The surface this nanobody covers on its target, a bacterial DUF3883 domain-containing protein, combines a patch of β-strands with a neighboring helical segment and nearby loops. It presents both hydrophobic and charged side chains. The effects reported here come from how a structure prediction model rates each interface, so structures and outcomes alike are computed, not measured.

The target sequence is: MSEWSTRSLSIEARNQSLGEAGEQFVLNFERARPIHAGRDALAEHIEQVSATVGPSAGFDIRSFEASGADRVIEVKTNKYGKNTPFFVSPNELRFSRDNAAHYFLYQIFRFRSGPRVFALQGHLAESCVLAPSAFVARPF

The starting nanobody is: EVKLVESGGGLVQPGGSLRLSCAASGSVSSLLSVGWYRQTPGKQRDLVADIQKTGTISYGDSVKGRFTISRDNTKNTVYLQMNSLKPEDTAVYYCYGETRSLSEYWGQGTQVTVSS

Co-folded model of the target and the binder:
């Protein structure tokens, strides 16, 4: 590997947050999926929506099923095992309910030592144990 | 690791019917999706039918209305009922599945030939 290529990789790794790196991993993974081989139009439209639209989009990556239907992906990244809890906002939870037919959550775990994926499909309340972690309070 | 084994292919006359089966080595209900593709020589594999864990079903345009995909979780098997078969349906039919680790697994394929 050339010195320039090594420098570029090192700079990029230093500047990325764990979440951004996880999203980049998923973006590359989806573009390279074998089921999309020879379907350049689908691969070309795979988009990191969190970067182009921002957090208001409700998910991170737009990908596709073989049929051409949307696969909308939320990415959660950690350095630990598959069973590591992750945080879900009320907006993310509602989005998974309202878009259950197309919604996926990809948990990328052991990110630094050999990233692996565990995927959940559909409304998150149907596949997760949810525990409240914060409340908004108003006086009477 | 998932193993998928197809059966039920064969020779049938135009207008006839066949039922393909795909037996999975693991729980078919734990797969994110499972379904069927077909391939003719020299062409890429085309989607025939797909059923997702959520129950969502998709069909390829050329088979919609004639083919029905179903799943029997107690037998750990996915079925493709093919009705009103045409010579254009002649192909090798592959079962496939996508796991929660996003791995894609394929069966060895079963030949369907529609010929008078």
């Amino acid at each position: 590997m050339s010195e320039w290529s090594t420098r570029s990789l090192s700079i990029e790794a230093r500047n990325q947050s764990l979440g951004e790196a996880g999203e980049q991993f998923v973006l590359n993974f989806e573009r390279a999926r074998p089921i999309h081989a020879g379907r350049d139009a689908l691969a070309e439209h795979i988009e990191q929506v969190s970067a182009t639209v921002g957090p208001s989009a409700g998910f991170d990556i737009r990908s596709f099923e073989a049929s051409g239907a949307d696969r909308v992906i939320e990415v959660k990244t950690n350095k630990y095992g598959k069973n590591t809890p992750f945080f879900v906002s009320p907006n993310e939870l509602r989005f998974s309910r309202d878009n259950a037919a197309h919604y996926f959550l990809y948990q990328i775990f052991r990110f630094r030592s050999g990233p692996r994926v565990f995927a959940l499909q559909g409304h998150l309340a149907e596949s997760c144990v949810l525990a409240p972690s914060a409340f908004v309070a108003r006086p009477f | 690791e998932v193993k998928l084994v197809e059966s039920g292919g064969g020779l049938v006359q135009p207008g006839g019917s066949l039922r393909l089966s795909c037996a999975a080595s693991g729980s078919v209900s734990s797969l994110l999706s499972v379904g069927w593709y077909r391939q003719t020589p020299g062409k890429q594999r085309d989607l025939v039918a797909d059923i997702q864990k959520t129950g969502t079903i998709s069909y390829g345009d050329s088979v919609k209305g004639r083919f029905t995909i179903s799943r029997d979780n107690t037998k750990n098997t996915v079925y493709l009922q093919m009705n009103s078969l045409k010579p254009e349906d002649t192909a090798v039919y592959y079962c496939y599945g996508e796991t929660r680790s996003l791995s894609e697994y394929w069966g060895q394929g079963t030949q369907v030939t529609v010929s008078s």

Residues are numbered sequentially along each chain, without an antibody numbering scheme. At the start, the binder's CDR3 lies against the target's strand at Val117 to Ala119 and reaches Arg33 and Arg71. CDR2 meets the target's Glu65 and Gln121, CDR1 touches its Phe104, and the framework rests on its Ile35, Gly38 and Ser67. Every mutation is in the binder, and each mutant is built from and compared with the parent, meaning the best design up to that point.

We begin in CDR3 with Arg100→Gln. The arginine lies against the target's Phe118, and its main chain hydrogen-bonds to that of Ala119. This mutation is expected to enhance affinity, and the mutant becomes the parent. Gln100 keeps both interactions and adds a hydrogen bond from its side chain to the backbone of Ala119. The likely explanation is that an amide of this length can reach the exposed polar groups along the strand while still covering the aromatic ring.

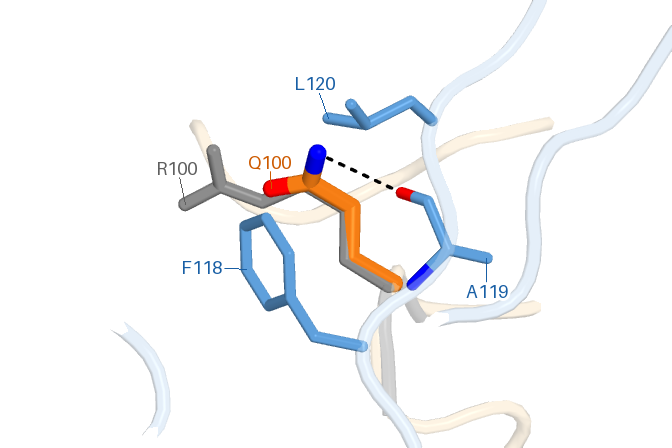
Arg100→Gln beside the target's Phe118, Ala119 and Leu120, with the old side chain in gray, the new one in orange and target residues in blue. The close-ups each come from a single predicted structure, whose polar contacts are dashed; some don't hold up in repeat predictions, and the text doesn't count them.

Glu98→Ile alters a CDR3 residue that forms salt bridges with the target's Arg33 and Arg71, although it also sits near the like-charged Glu65. By the model, the mutant is far less likely to bind. No reliable placement on the target emerges. Isoleucine cannot pair with arginine, and that loss probably outweighs any relief from repulsion by Glu65.

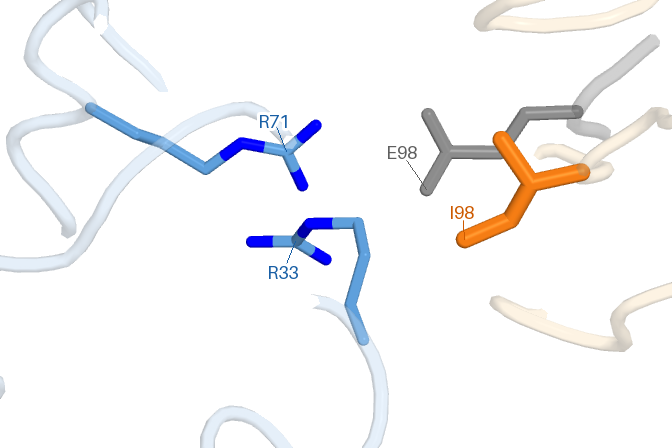
Glu98→Ile with the target's Arg33 and Arg71.

The next mutant combines Gln52→Lys in CDR2 with Glu104→Asp in CDR3. In the parent, Gln52 hydrogen-bonds to the target's Glu65 and Gln121, while Glu104 leans on its Pro34 and Ile35. The pair outperforms the parent in silico, and both mutations are carried forward. Lys52 forms a salt bridge with Glu65 and lies along Gln121, whereas Asp104 only grazes Arg33. The framework also settles differently: the binder's Tyr37 now rests on the target's Ser67 and hydrogen-bonds to its backbone, and the main chain of the binder's Arg45 bonds to the target's Arg39. The binder's Tyr96 loses contact with Ile35. The new charge pair is a plausible source of the gain, but the shares of the two mutations cannot be separated.

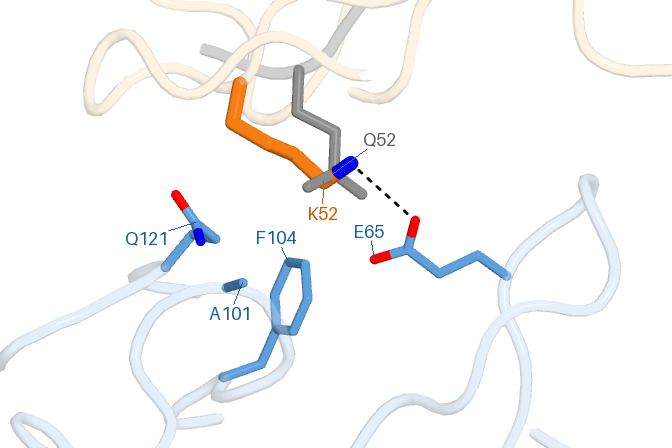
Gln52→Lys among the target's Glu65, Ala101, Phe104 and Gln121.

Gln100→Leu replaces the residue that covers the target's Phe118 and bonds to Ala119 through both main chain and side chain. The result is expected to be a much weaker binder, and the model cannot settle on a bound arrangement. Leucine might seem a natural partner for phenylalanine, but it branches early and has no polar tip. Arginine and glutamine both pair a slender stem with a polar end, which may be what this site requires.

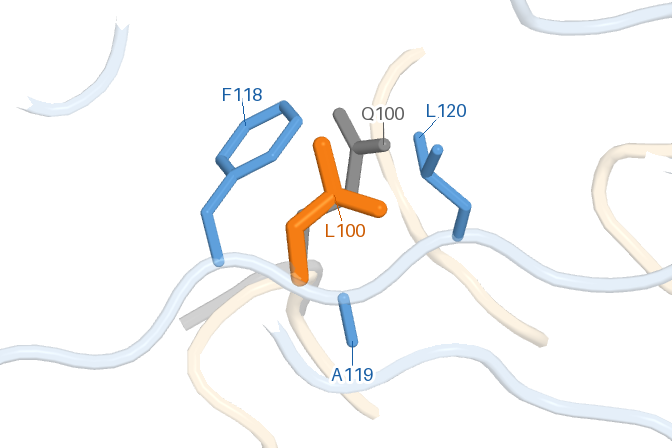
Gln100→Leu, laid onto the parent's pose, near the target's Phe118, Ala119 and Leu120.

Glu98→Asp keeps the negative charge that pairs with the target's Arg33 and Arg71 but shortens the side chain by one carbon. This is expected to reduce affinity sharply. Asp98 retains the salt bridge with Arg71 and loses the one with Arg33. Charge alone is apparently not enough here, since the carboxylate seems to need glutamate's reach to engage both arginines.

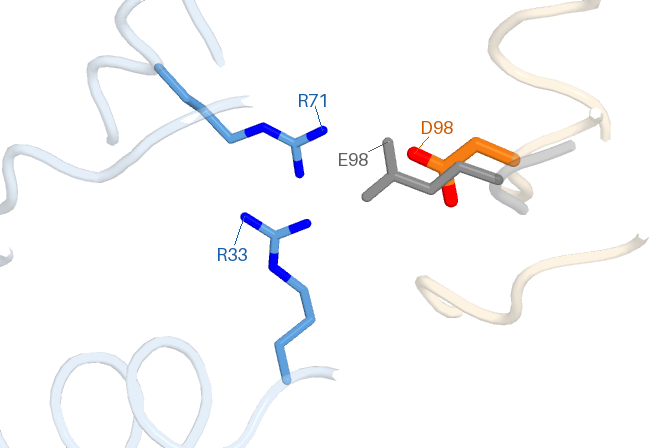
Glu98→Asp with the target's Arg33 and Arg71.

Tyr96→Val is then paired with Gln100→Leu. Tyr96, at the base of CDR3, now rests on the target's Ala66, and Gln100 holds Phe118 and Ala119. The double mutant underperforms badly in silico and yields no trustworthy complex. Because Leu100 has that effect by itself, we learn little about Val96 except that it offers no rescue.

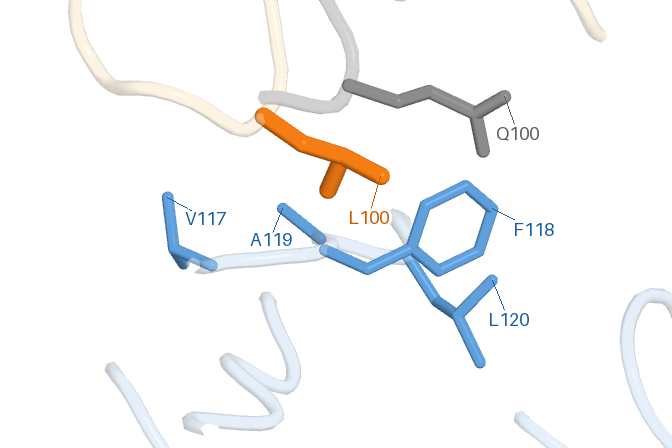
Gln100→Leu, laid onto the parent's pose, beside the target's Val117 to Leu120.

Gln100→Tyr puts an aromatic ring where glutamine meets the target's Phe118 and the backbone of Ala119. The model finds this mutant much less likely to bind. The nanobody shifts on the target, and Tyr100 makes no consistent contact. Tyrosine has a polar tip, but its rigid ring is probably too bulky to lie along the strand as glutamine or arginine can.

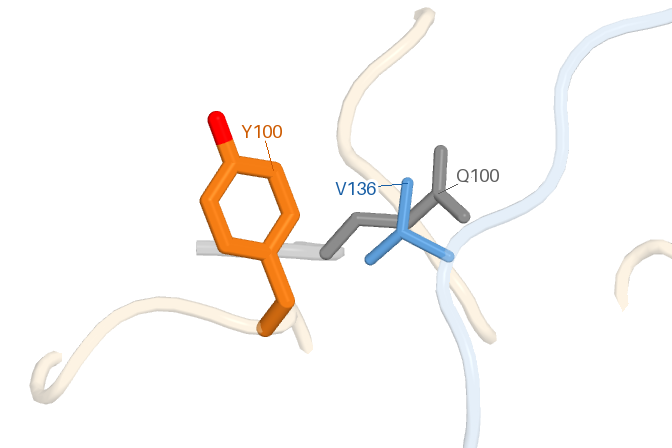
Gln100→Tyr, with the parent laid onto the mutant's pose, near the target's Val136.

Leu32→Gln in CDR1 comes together with Lys53→Ile in CDR2. Leu32 sits against the target's Phe104, and Lys53 just brushes its Gln121. A steep drop in affinity is expected, with no dependable docking geometry. A polar amide may be a poor substitute for leucine next to a phenyl ring, but either mutation could be responsible.

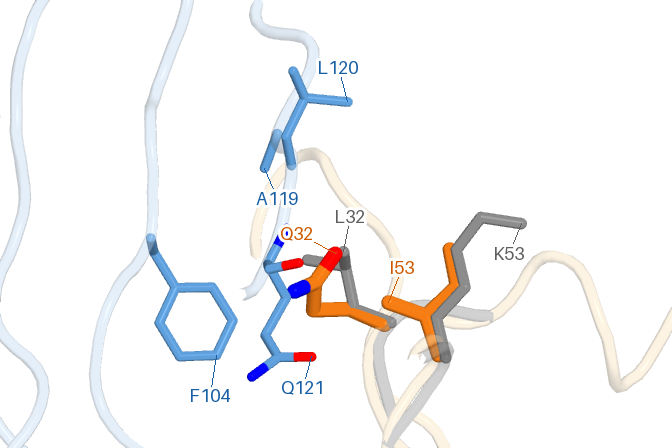
Leu32→Gln and Lys53→Ile, laid onto the parent's pose, with the target's Phe104, Ala119, Leu120 and Gln121.

Ser101→Arg enlarges a CDR3 residue that has only a glancing contact with the target's Val117. The mutant is expected to be a weaker binder than the parent. Arg101 ends up close to the target's Lys82 and Arg116, so repulsion among positive charges is the likely cause. A long side chain samples charges well beyond the neighbors of the small one it replaces.

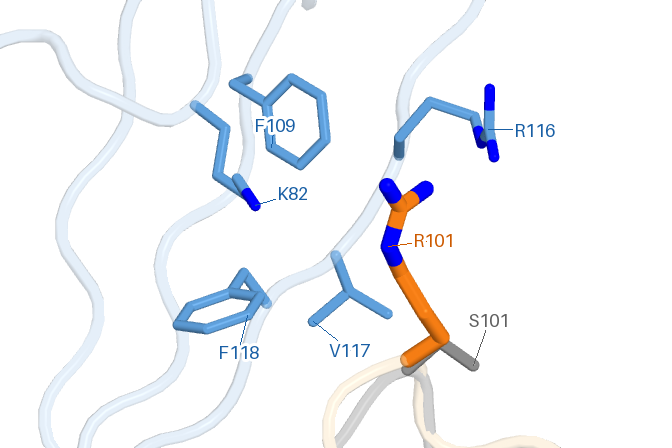
Ser101→Arg near the target's Lys82, Phe109, Arg116, Val117 and Phe118.

Two conservative mutations follow, Tyr96→Phe and Ser101→Thr, at the residues that rest on the target's Ala66 and skim its Val117, respectively. In silico the mutant performs about as well as the parent, which is retained. Phe96 has no persistent contact, Thr101 still skims Val117, and the binder's Leu32 picks up a contact with the target's Gln121. Either both changes are tolerated or their effects offset each other.

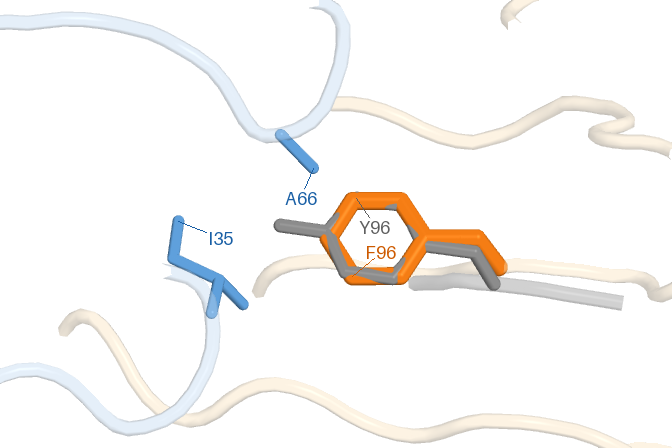
Tyr96→Phe with the target's Ile35 and Ala66.

Another CDR3 mutant joins Glu98→Asp to Leu102→Lys. Glu98 pairs with the target's Arg33 and Arg71, while Leu102 nestles among its Phe29, Tyr106, Val117 and Ala119. Binding is far less likely by the model, which gives no convincing complex. Asp98 alone is very costly yet still allows a defined pose, so the further damage may come from forcing a charged lysine into a hydrophobic pocket.

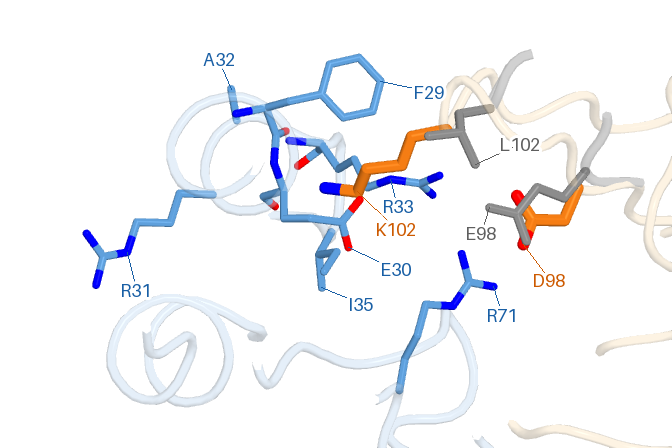
Leu102→Lys and Glu98→Asp, laid onto the parent's pose, with the target's Phe29 to Arg33, Ile35 and Arg71.

Tyr96→Arg and Glu98→Arg together replace the ring on the target's Ala66 and the acid that engages its Arg33 and Arg71. This mutant is expected to be a far weaker binder, and its position on the target is left unresolved. Arg98 would bring positive charge to an already positive site, which fits the other results at this position. The contribution of Arg96 is unknown.

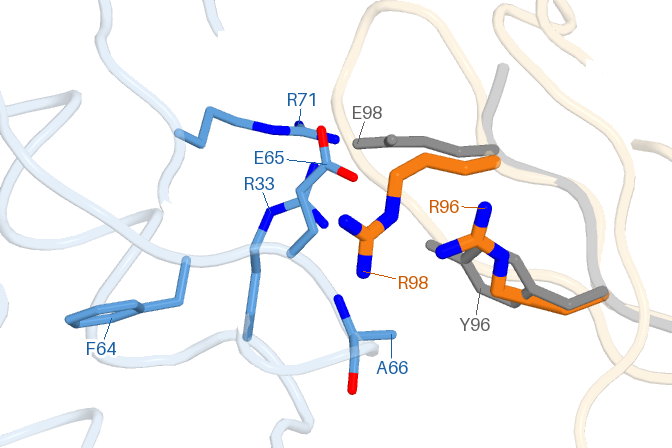
Glu98→Arg and Tyr96→Arg, laid onto the parent's pose, with the target's Arg33, Phe64, Glu65, Ala66 and Arg71.

Back in CDR2, Lys52→Ser changes the residue that pairs with the target's Glu65 and lies along its Gln121. The mutant underperforms the parent by a wide margin in silico. Ser52 loses the salt bridge and hardly reaches Gln121. The framework contacts that arrived with Lys52 and Asp104, from Tyr37 to the target's Ser67 and from Arg45 to its Arg39, also vanish. This suggests that a long, positive side chain here helps seat the whole nanobody.

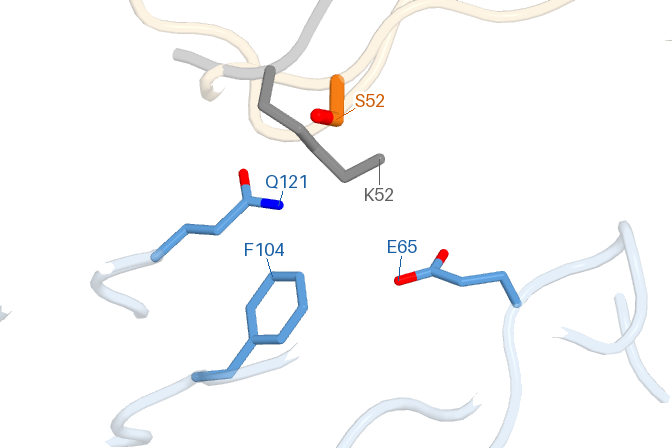
Lys52→Ser with the target's Glu65, Phe104 and Gln121.

Next door, Lys53→Leu replaces a residue whose only contact is a faint one with the target's Gln121. It is expected to reduce affinity greatly, and no credible bound structure results. The contacts do not explain so large an effect. The result does caution against blaming Gln32 for the earlier double mutant, since a hydrophobic residue at position 53 can do as much on its own.

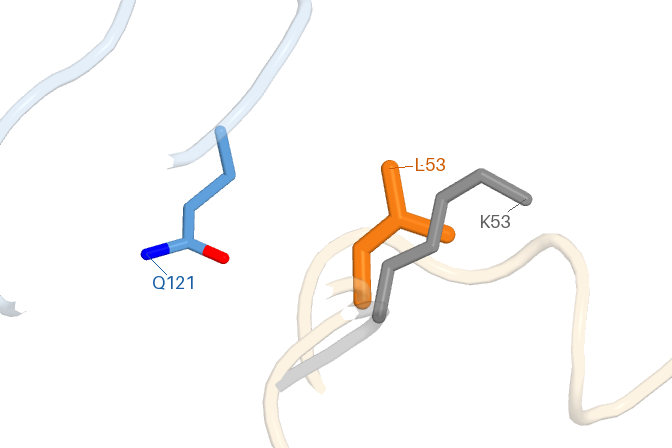
Lys53→Leu, laid onto the parent's pose, near the target's Gln121.

Ser58→Asn changes a CDR2 residue that has no lasting contact with the target. By the model, this mutant is more likely to bind, and it becomes the parent. Asn58 makes no lasting contact either, so the interface offers no direct explanation.

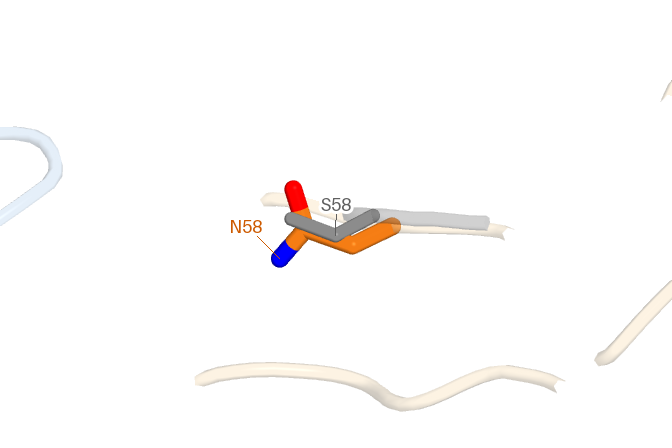
Ser58→Asn, with no target residue close enough to be drawn.

Thr54→Phe puts a large ring on the CDR2 residue that sits against the target's Gln121. The mutant underperforms in silico and is set aside. Phe54 contacts the target's Ser127 instead, so the ring may be too big for threonine's place, and a small polar serine probably offers it little in return.

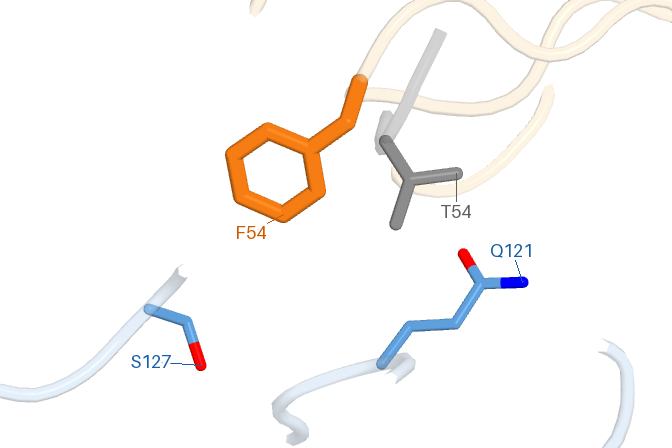
Thr54→Phe with the target's Gln121 and Ser127.

The best design overall carries Gln52→Lys, Ser58→Asn, Arg100→Gln and Glu104→Asp. It is expected to be a much stronger binder than the starting nanobody, and its interface is predicted with confidence. In this complex, Asp104 forms a salt bridge with the target's Arg33 and rests on Ile35, and the binder's Gln44 hydrogen-bonds to the target's Arg39.

Its sequence is: EVKLVESGGGLVQPGGSLRLSCAASGSVSSLLSVGWYRQTPGKQRDLVADIKKTGTINYGDSVKGRFTISRDNTKNTVYLQMNSLKPEDTAVYYCYGETQSLSDYWGQGTQVTVSS

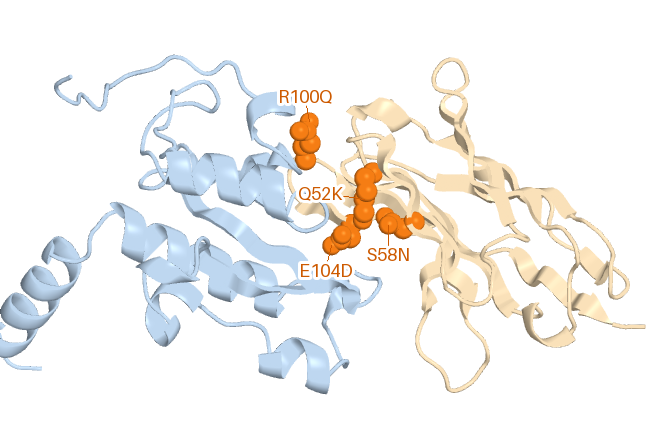
The whole final complex, with the target in pale blue, the binder in pale orange and the side chains that differ from the start as orange spheres.

For this target, the predictions favor a CDR3 with three well-matched side chains: glutamate at 98 to span the target's Arg33 and Arg71, glutamine at 100 to cover Phe118 and bond to the backbone of Ala119, and leucine at 102 in the pocket of Phe29, Tyr106, Val117 and Ala119. The case for leucine rests mainly on its contacts, since it is never changed alone. In CDR2 they favor lysine at 52, facing the target's Glu65, and threonine at 54, beside Gln121, along with Lys53 and Asn58 for reasons the contacts leave open. The binder's Asp104 and its framework residues Tyr37, Gln44 and Leu47 complete the modelled interface. The predictions argue against shortening, neutralizing or reversing the acid at 98, placing leucine or tyrosine at 100, adding positive charge at 101, shrinking 52 to serine, and putting large hydrophobic side chains at 53 or 54.